# Side-chain substitutions in a minibinder against a pre-tape measure chaperone

A phenylalanine on a loop stood out in the otherwise largely helical binding site of the target, the pre-tape measure chaperone protein from unclassified Dolichocephalovirinae. Variants of an 89-residue minibinder were ranked against this site, each made from and compared with the best design so far, termed the baseline. All structures and effects on binding were computed, and none was measured.

Target sequence: MSDALNLFDIFASNKESEEHGRWVELGSGTAFKIRAFGAKVVSDLRDDLMKPYAQLVRVGSKIPEDKNEEIGLRVLAGAVIADWKNVKNAAGDIVPYTADEAYAILKALPKMANFVIQFSLEAQNFKDEAREGGVGNS

Starting binder sequence: MEELLRELFEVVERELREALKDDPELLEDALEFVRKRIEDFRDLVAFFSPSDRRNAFRTFVRLLREALRFFGAPDSEEFERLLDEEERR

Co-folded model of the target and the binder:
Amino acid sequence: MSDALNLFDIFASNKESEEHGRWVELGSGTAFKIRAFGAKVVSDLRDDLMKPYAQLVRVGSKIPEDKNEEIGLRVLAGAVIADWKNVKNAAGDIVPYTADEAYAILKALPKMANFVIQFSLEAQNFKDEAREGGVGNS
Amino acid sequence: MEELLRELFEVVERELREALKDDPELLEDALEFVRKRIEDFRDLVAFFSPSDRRNAFRTFVRLLREALRFFGAPDSEEFERLLDEEERR
Repeated sequence: MSDALNLFDIFASNKESEEHGRWVELGSGTAFKIRAFGAKVVSDLRDDLMKPYAQLVRVGSKIPEDKNEEIGLRVLAGAVIADWKNVKNAAGDIVPYTADEAYAILKALPKMANFVIQFSLEAQNFKDEAREGGVGNS
Repeated sequence: MEELLRELFEVVERELREALKDDPELLEDALEFVRKRIEDFRDLVAFFSPSDRRNAFRTFVRLLREALRFFGAPDSEEFERLLDEEERR
């Protein structure tokens, strides 16, 4: 009768996992907590970062390319990445997660930025049964 | 990128309408879901480098192809054309 559950598993994902993120292990205890690209936190940060450029966008002008790239990295660093464990900065020091530390790392490591993007796009990473399954959605 | 995403939606819409022609409520829900996902993707990649955008588009197309397969829709050769077009940009 009400049997649409499989469709939600494919498209909607677990909303709790999507908004809070899922841990992904990179080895040696290093891990990132990554939200889905459609999470509200992600869109909220994007909107906040775009406020200085509202007039440019309204009239169809383009944001300067370097500022556009910075906004993209800032969205990834501050909202798509939610947390991390055992991450070293460029100097080799273990640093706690902050949006600014994450921005510095993503700017320095383009392959890491691409990994974060790819993980956030894969809907299966946020399903109950993908990694840490069984927690969250009831 | 706007043109590619519009074409992507058209391909997905066409396949969903055929696959779900006997279930208009499910079709409407599926189309709204896909539309929302495309909008979220567009907003995200607007800030990416050309290389990151290409990689993200490839993954997003794969996501939508898997969704179509779940609904029983056949894969479309148009997806490969869209991927090739993005690679050449």

In the starting model, that phenylalanine, target F37, lay against R37, D40 and L44 of the binder's second helix. In the binder loop that followed, F47 met target R46, M50, N68, I71 and G72, while F48 met target L76 and I117. The binder's third helix ran along target I117, Q118, L121 and E122. Binder L26, F33, A67, F70 and F71 covered a hydrophobic patch formed by target L7, I10 and F11.

## 1. A46Y

For A46Y, the predicted effect on binding was unfavorable. Binder A46, at the end of the second helix, had hydrogen-bonded to target N68 through its backbone. A tyrosine could in principle keep such a bond, so its bulk may have been the problem, but the variant could not be placed reliably enough to tell.

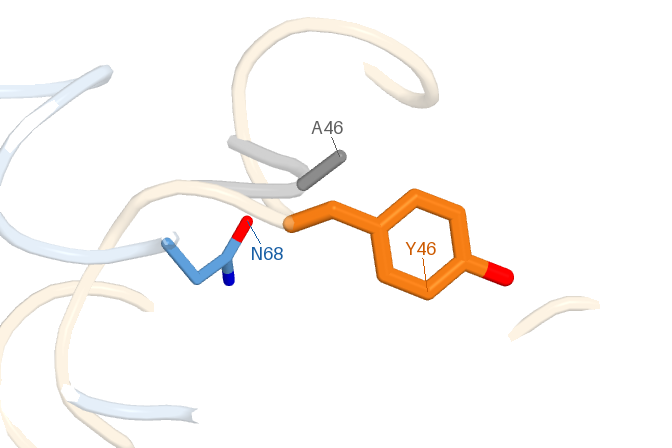
A46Y beside target N68, with the old side chain in gray, the new one in orange and the target in blue. Only one of the repeated predictions is pictured each time, with dashes for its possible hydrogen bonds; the discussion ignores those that don't recur across predictions.

## 2. F47I/R62G/A67L

Looking at F47I/R62G/A67L, the computed verdict on binding was unfavorable. The binder loop exchanged its ring at position 47 for a branched side chain. In the third helix, glycine removed the arginine that had paired with target E122, and leucine added bulk beside target F11. The modelled arrangement was uncertain, and no single substitution could be blamed.

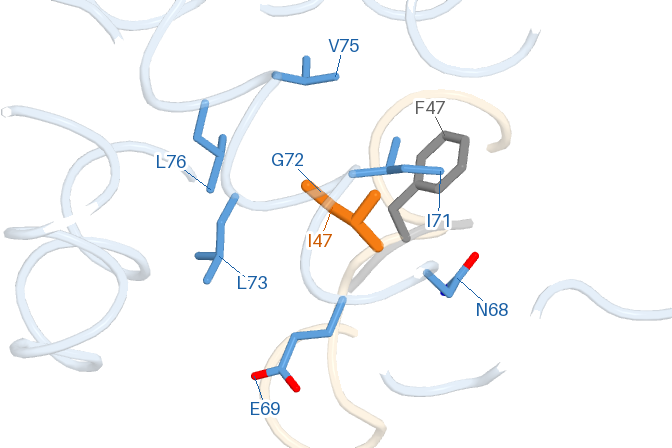
F47I, with the variant laid onto the baseline pose, near target N68, I71, G72 and L76.

## 3. R37Y/F47Y

Following R37Y/F47Y, the complex was predicted to be less stable. Binder R37 had formed a salt bridge with target E18, which a neutral tyrosine could not replace. At binder position 47, the ring was retained and acquired a hydroxyl group. Where either tyrosine settled remained unresolved.

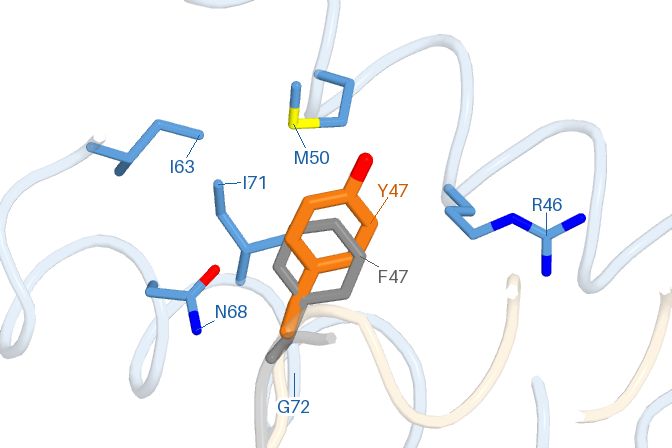
F47Y among target R46, M50, N68 and I71.

## 4. R37N/F48H/T59N

The variant modelled here was R37N/F48H/T59N, and it appeared to impair binding. Besides removing the charge facing target E18, it put a more polar ring where binder F48 had met target L76 and I117. It also replaced binder T59, which had hydrogen-bonded to target Q118 and touched L121. Poorer hydrophobic packing was a plausible cause, although no dependable structure supported it.

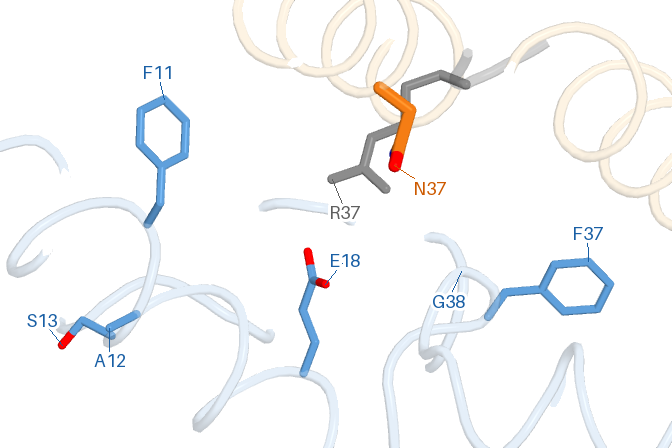
R37N near target F11, E18 and F37.

## 5. L26E/D40W/T59Q

With L26E/D40W/T59Q, the binder was expected to bind less strongly. A charge replaced the leucine that had rested on target L7, a large indole replaced the aspartate beside target F37 and G38, and a longer amide replaced the threonine facing target Q118. Any of these might have disturbed the fit, and the new contacts could not be established.

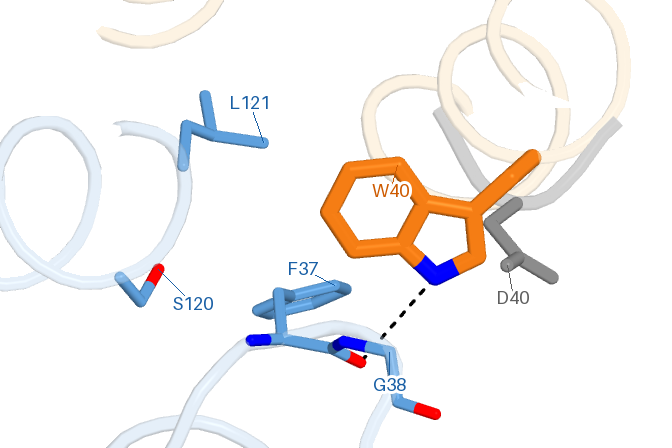
D40W with target F37, G38, S120 and L121.

## 6. F33L/F47D/R62L

The computed effect of F33L/F47D/R62L on binding was unfavorable. The binder gave up the ring against target F11, the ring against target M50 and I71, and the charge opposite target E122. Burying an aspartate among nonpolar groups is generally costly, but without a trustworthy pose this remained only a possible explanation.

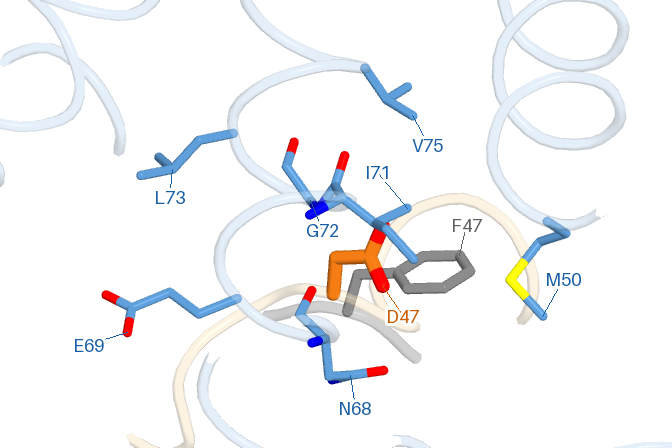
F47D, with the variant superimposed on the baseline pose, near target M50, N68 and I71.

## 7. F47M

For F47M, the predicted binding verdict was unfavorable. This variant isolated the binder loop position that had packed among target R46, M50, N68, I71 and G72. Since methionine is also nonpolar, the result suggested that hydrophobicity alone was insufficient there and that shape mattered. The methionine's own contacts were uncertain.

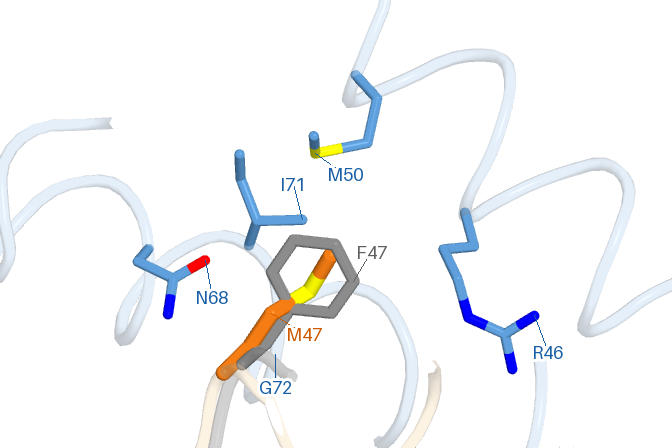
F47M among target R46, M50, N68, I71 and G72.

## 8. R37E/T59I/F70K

After R37E/T59I/F70K, the modelled complex was less stable. Glutamate put a like charge where the binder had paired with target E18, isoleucine lacked the hydroxyl that had bonded to target Q118, and lysine replaced the ring against target I10. No convincing binding mode emerged, and these effects could not be separated.

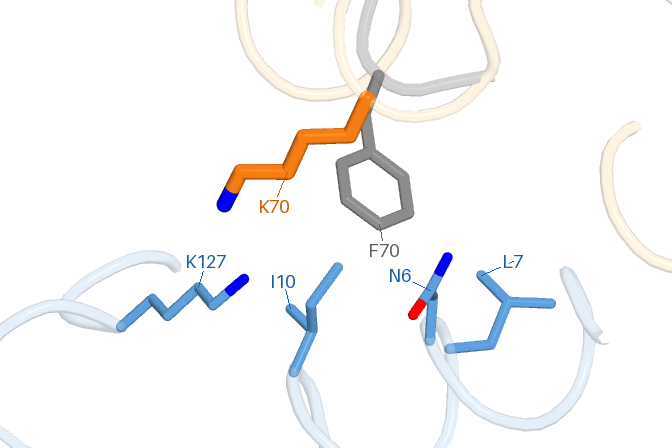
F70K near target N6, L7, I10 and K127.

## 9. D43Y

D43Y was modelled next and appeared to weaken binding. Binder D43, in the second helix, had both lain against target R46 and formed a salt bridge with it. Either the lost charge or the added bulk could have been responsible, as the tyrosine's placement was unreliable. The starting design remained the baseline.

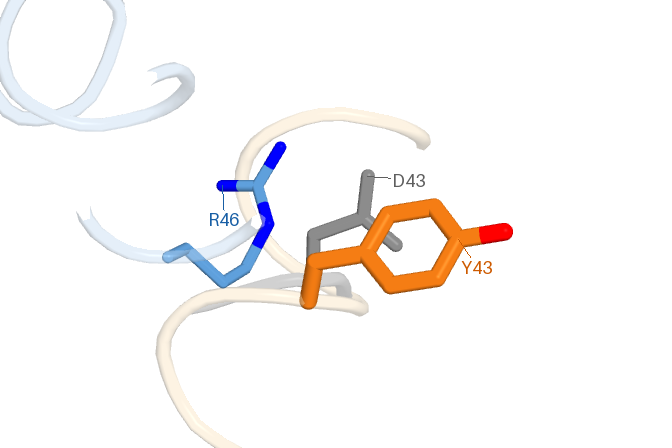
D43Y, with the variant overlaid on the baseline pose, beside target R46.

## 10. L44F

With L44F, the binder was predicted to bind far more strongly. Leucine at this second-helix position had touched only target F37. Phenylalanine kept that contact and also reached target V42, L76, V80 and L121, apparently filling a hydrophobic pocket that leucine had left partly empty.

Elsewhere, binder L63 gained contact with target E122, while binder A46 lost its backbone bond to target N68 and binder F47 its contact with target G72. Binder E66 also came close to the like charge of target E122. The added packing seemed to outweigh these costs, and the variant became the baseline.

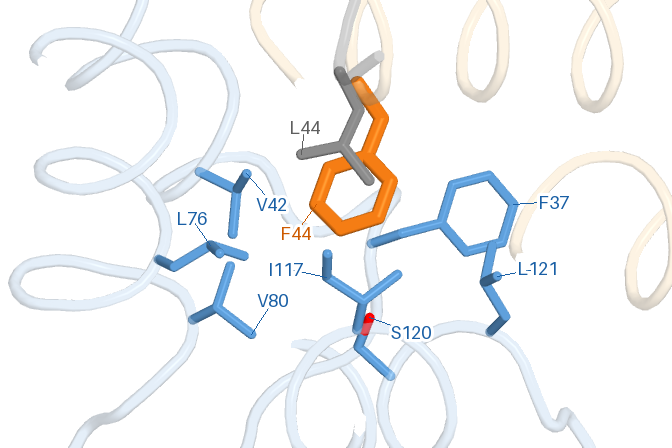
L44F among target F37, V42, L76, V80 and L121.

## 11. D40L/F47I/F70M

For D40L/F47I/F70M, the predicted effect on binding was strongly unfavorable. Binder L40 met target F37, V42 and R46, and binder M70 met target I10 and F11, whereas F70 had made no steady contact in the baseline. However, the pose shifted. Binder I47 lay against target G72, L73 and I117, away from the phenylalanine's partners, and binder F44 lost target V42, V80 and L121.

New contacts, including a salt bridge from binder E39 to target R46, apparently could not compensate for the disturbed pocket. The variant was not carried forward.

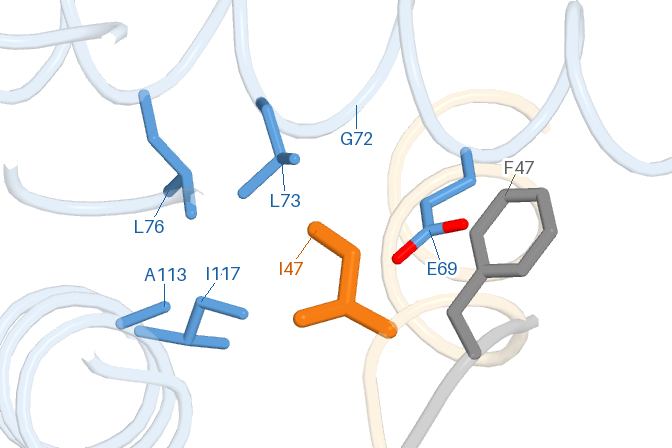
F47I, with the old binder laid onto the new pose, near target G72, L73 and I117.

## 12. D52L/F70R

Looking at D52L/F70R, the computed binding verdict was favorable. Both positions lay in the binder's third helix. Aspartate 52 had touched only target I117, whereas leucine extended to A113 and N114 as well, plausibly a better match for a largely nonpolar surface. Binder R70 rested against target I10, giving that position a steady contact.

Binder N55 also gained a hydrogen bond to target N114, and binder E66 no longer crowded target E122, although the salt bridge between binder D43 and target R46 was lost. Both substitutions entered the baseline, their separate contributions unknown.

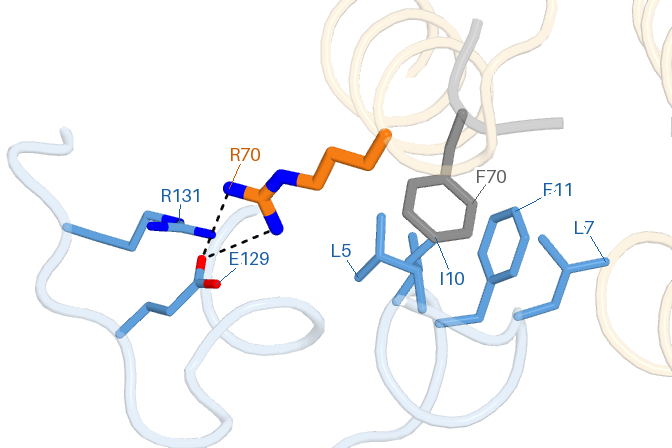
F70R near target L7, I10, F11 and E129.

## 13. F41Y/F47H/A67F

Following F41Y/F47H/A67F, the complex was predicted to be more stable. Binder Y41, in the second helix, kept the contact with target L121. Binder H47 preserved the ring's packing against target R46, M50, N68 and I71 while adding a hydrogen bond to N68. Binder F67 covered target I10 and F11, where alanine had reached only F11.

Binder S49 gained contact with target E69, while binder F44 lost target V42 and binder T59 lost its hydrogen bond to target Q118. The histidine's bond and the larger side chain at position 67 were both plausible contributors, but neither was isolated. All three substitutions were carried forward.

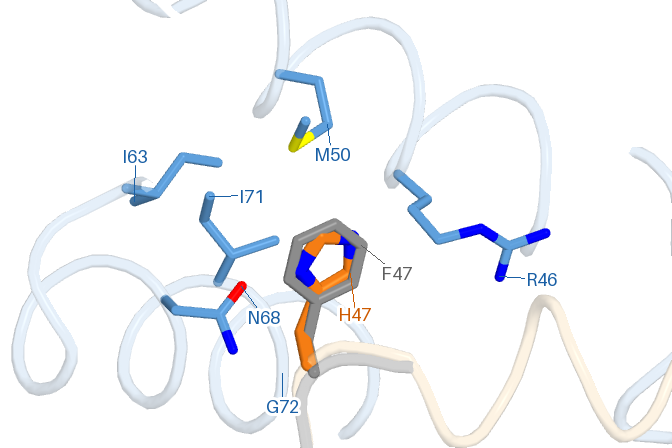
F47H among target R46, M50, N68 and I71.

## 14. R37A

The substitution modelled here was R37A, and it appeared to leave binding essentially unaffected. In the baseline, binder R37 paired with target E18, touched F37 and hydrogen-bonded to Q124, whereas alanine merely grazed target F37. The contacts did not explain why so much could be removed at so little cost. The baseline kept its arginine.

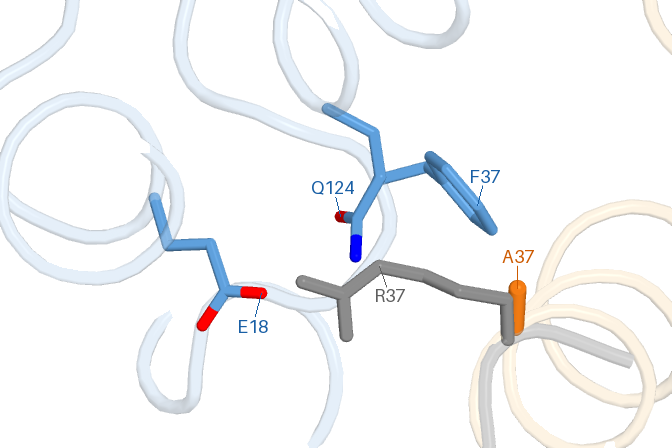
R37A with target E18, F37 and Q124.

## 15. H47N/L52M/F71M

With H47N/L52M/F71M, the binder was expected to bind about as strongly. Binder N47 lost contact with target M50 but hydrogen-bonded to both R46 and N68. Binder M52 kept target I117 and exchanged A113 for L73, while binder M71, in the third helix, met target F11 instead of L5 and I10. Gains and losses may have cancelled, and the baseline was unchanged.

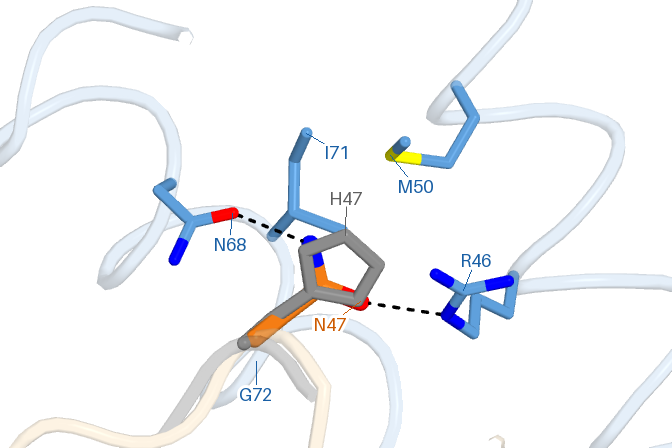
H47N near target R46, M50, N68 and I71.

## 16. H47V/T59H

The computed effect of H47V/T59H on binding was unfavorable. Binder V47 still touched target R46, M50 and I71 and added G72, but bonded to N68 only through the backbone. Binder H59 kept target Q118 and lost L121, and binder S49 parted from target E69. A poorer fit at either substituted position could have explained the result, and neither change was kept.

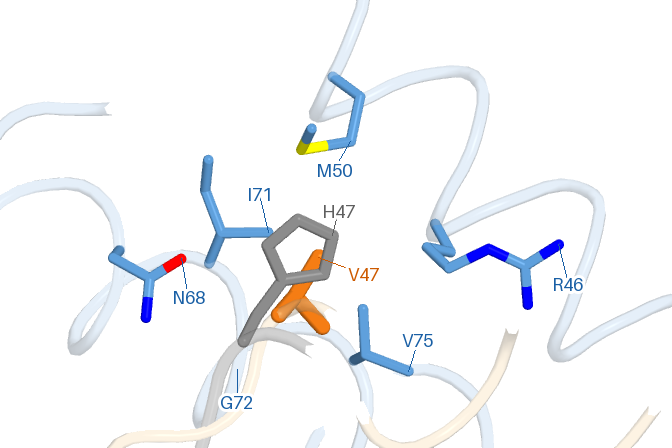
H47V among target R46, M50, N68, I71 and G72.

## 17. F33Y

For F33Y, the predicted binding verdict was neutral. Both rings at this position in the binder's second helix lay against target F11, and the hydroxyl gained no hydrogen bond to the target. The shared ring presumably supplied the contact, and the baseline retained phenylalanine.

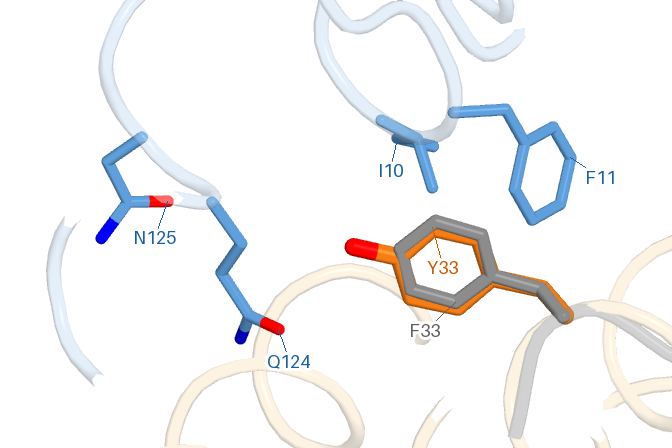
F33Y near target I10, F11, Q124 and N125.

## The final design and the target's preferences

The best design was variant 13, which carried F41Y/L44F/F47H/D52L/A67F/F70R relative to the start. It was predicted to bind far better than the starting design, and its interface was modelled with confidence.

Final binder sequence: MEELLRELFEVVERELREALKDDPELLEDALEFVRKRIEDYRDFVAHFSPSLRRNAFRTFVRLLREFLRRFGAPDSEEFERLLDEEERR

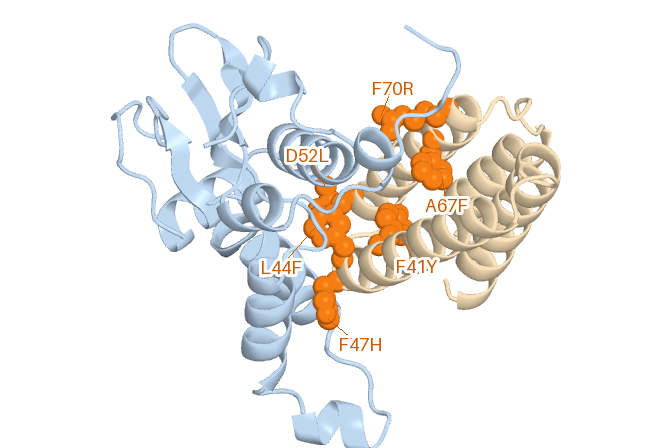
The whole final complex, with the target in pale blue, the binder in pale orange and the side chains that differ from the start as orange spheres.

The predictions most clearly favored phenylalanine at binder position 44, seated among target F37, L76, V80 and L121. This was the only gain traced to a single substitution. Around it, the favored designs placed binder F48 against target L76 and I117, a nonpolar residue at position 52 beside target I117, and binder L26, F33, F67 and F71 over the patch around target I10 and F11. The support for L52 and F67, like that for Y41 and R70, came from combined substitutions.

At binder position 47, the predictions favored a flat, uncharged group beside target N68. Histidine and asparagine, both hydrogen-bonded to it, appeared in the best design and in one that matched it. Methionine was worse than phenylalanine, while isoleucine, valine, aspartate and tyrosine occurred only in unfavorable combinations. Binder position 37 tolerated alanine, and position 33 tolerated tyrosine.

The predictions disfavored tyrosine at binder positions 43 and 46, at least in the starting design. They also gave reason to keep binder T59 against target Q118 and L121, since every variant replacing it ranked worse, although none changed it alone. Finally, they disfavored added contacts that came at the cost of the fit of binder F44 in its hydrophobic pocket.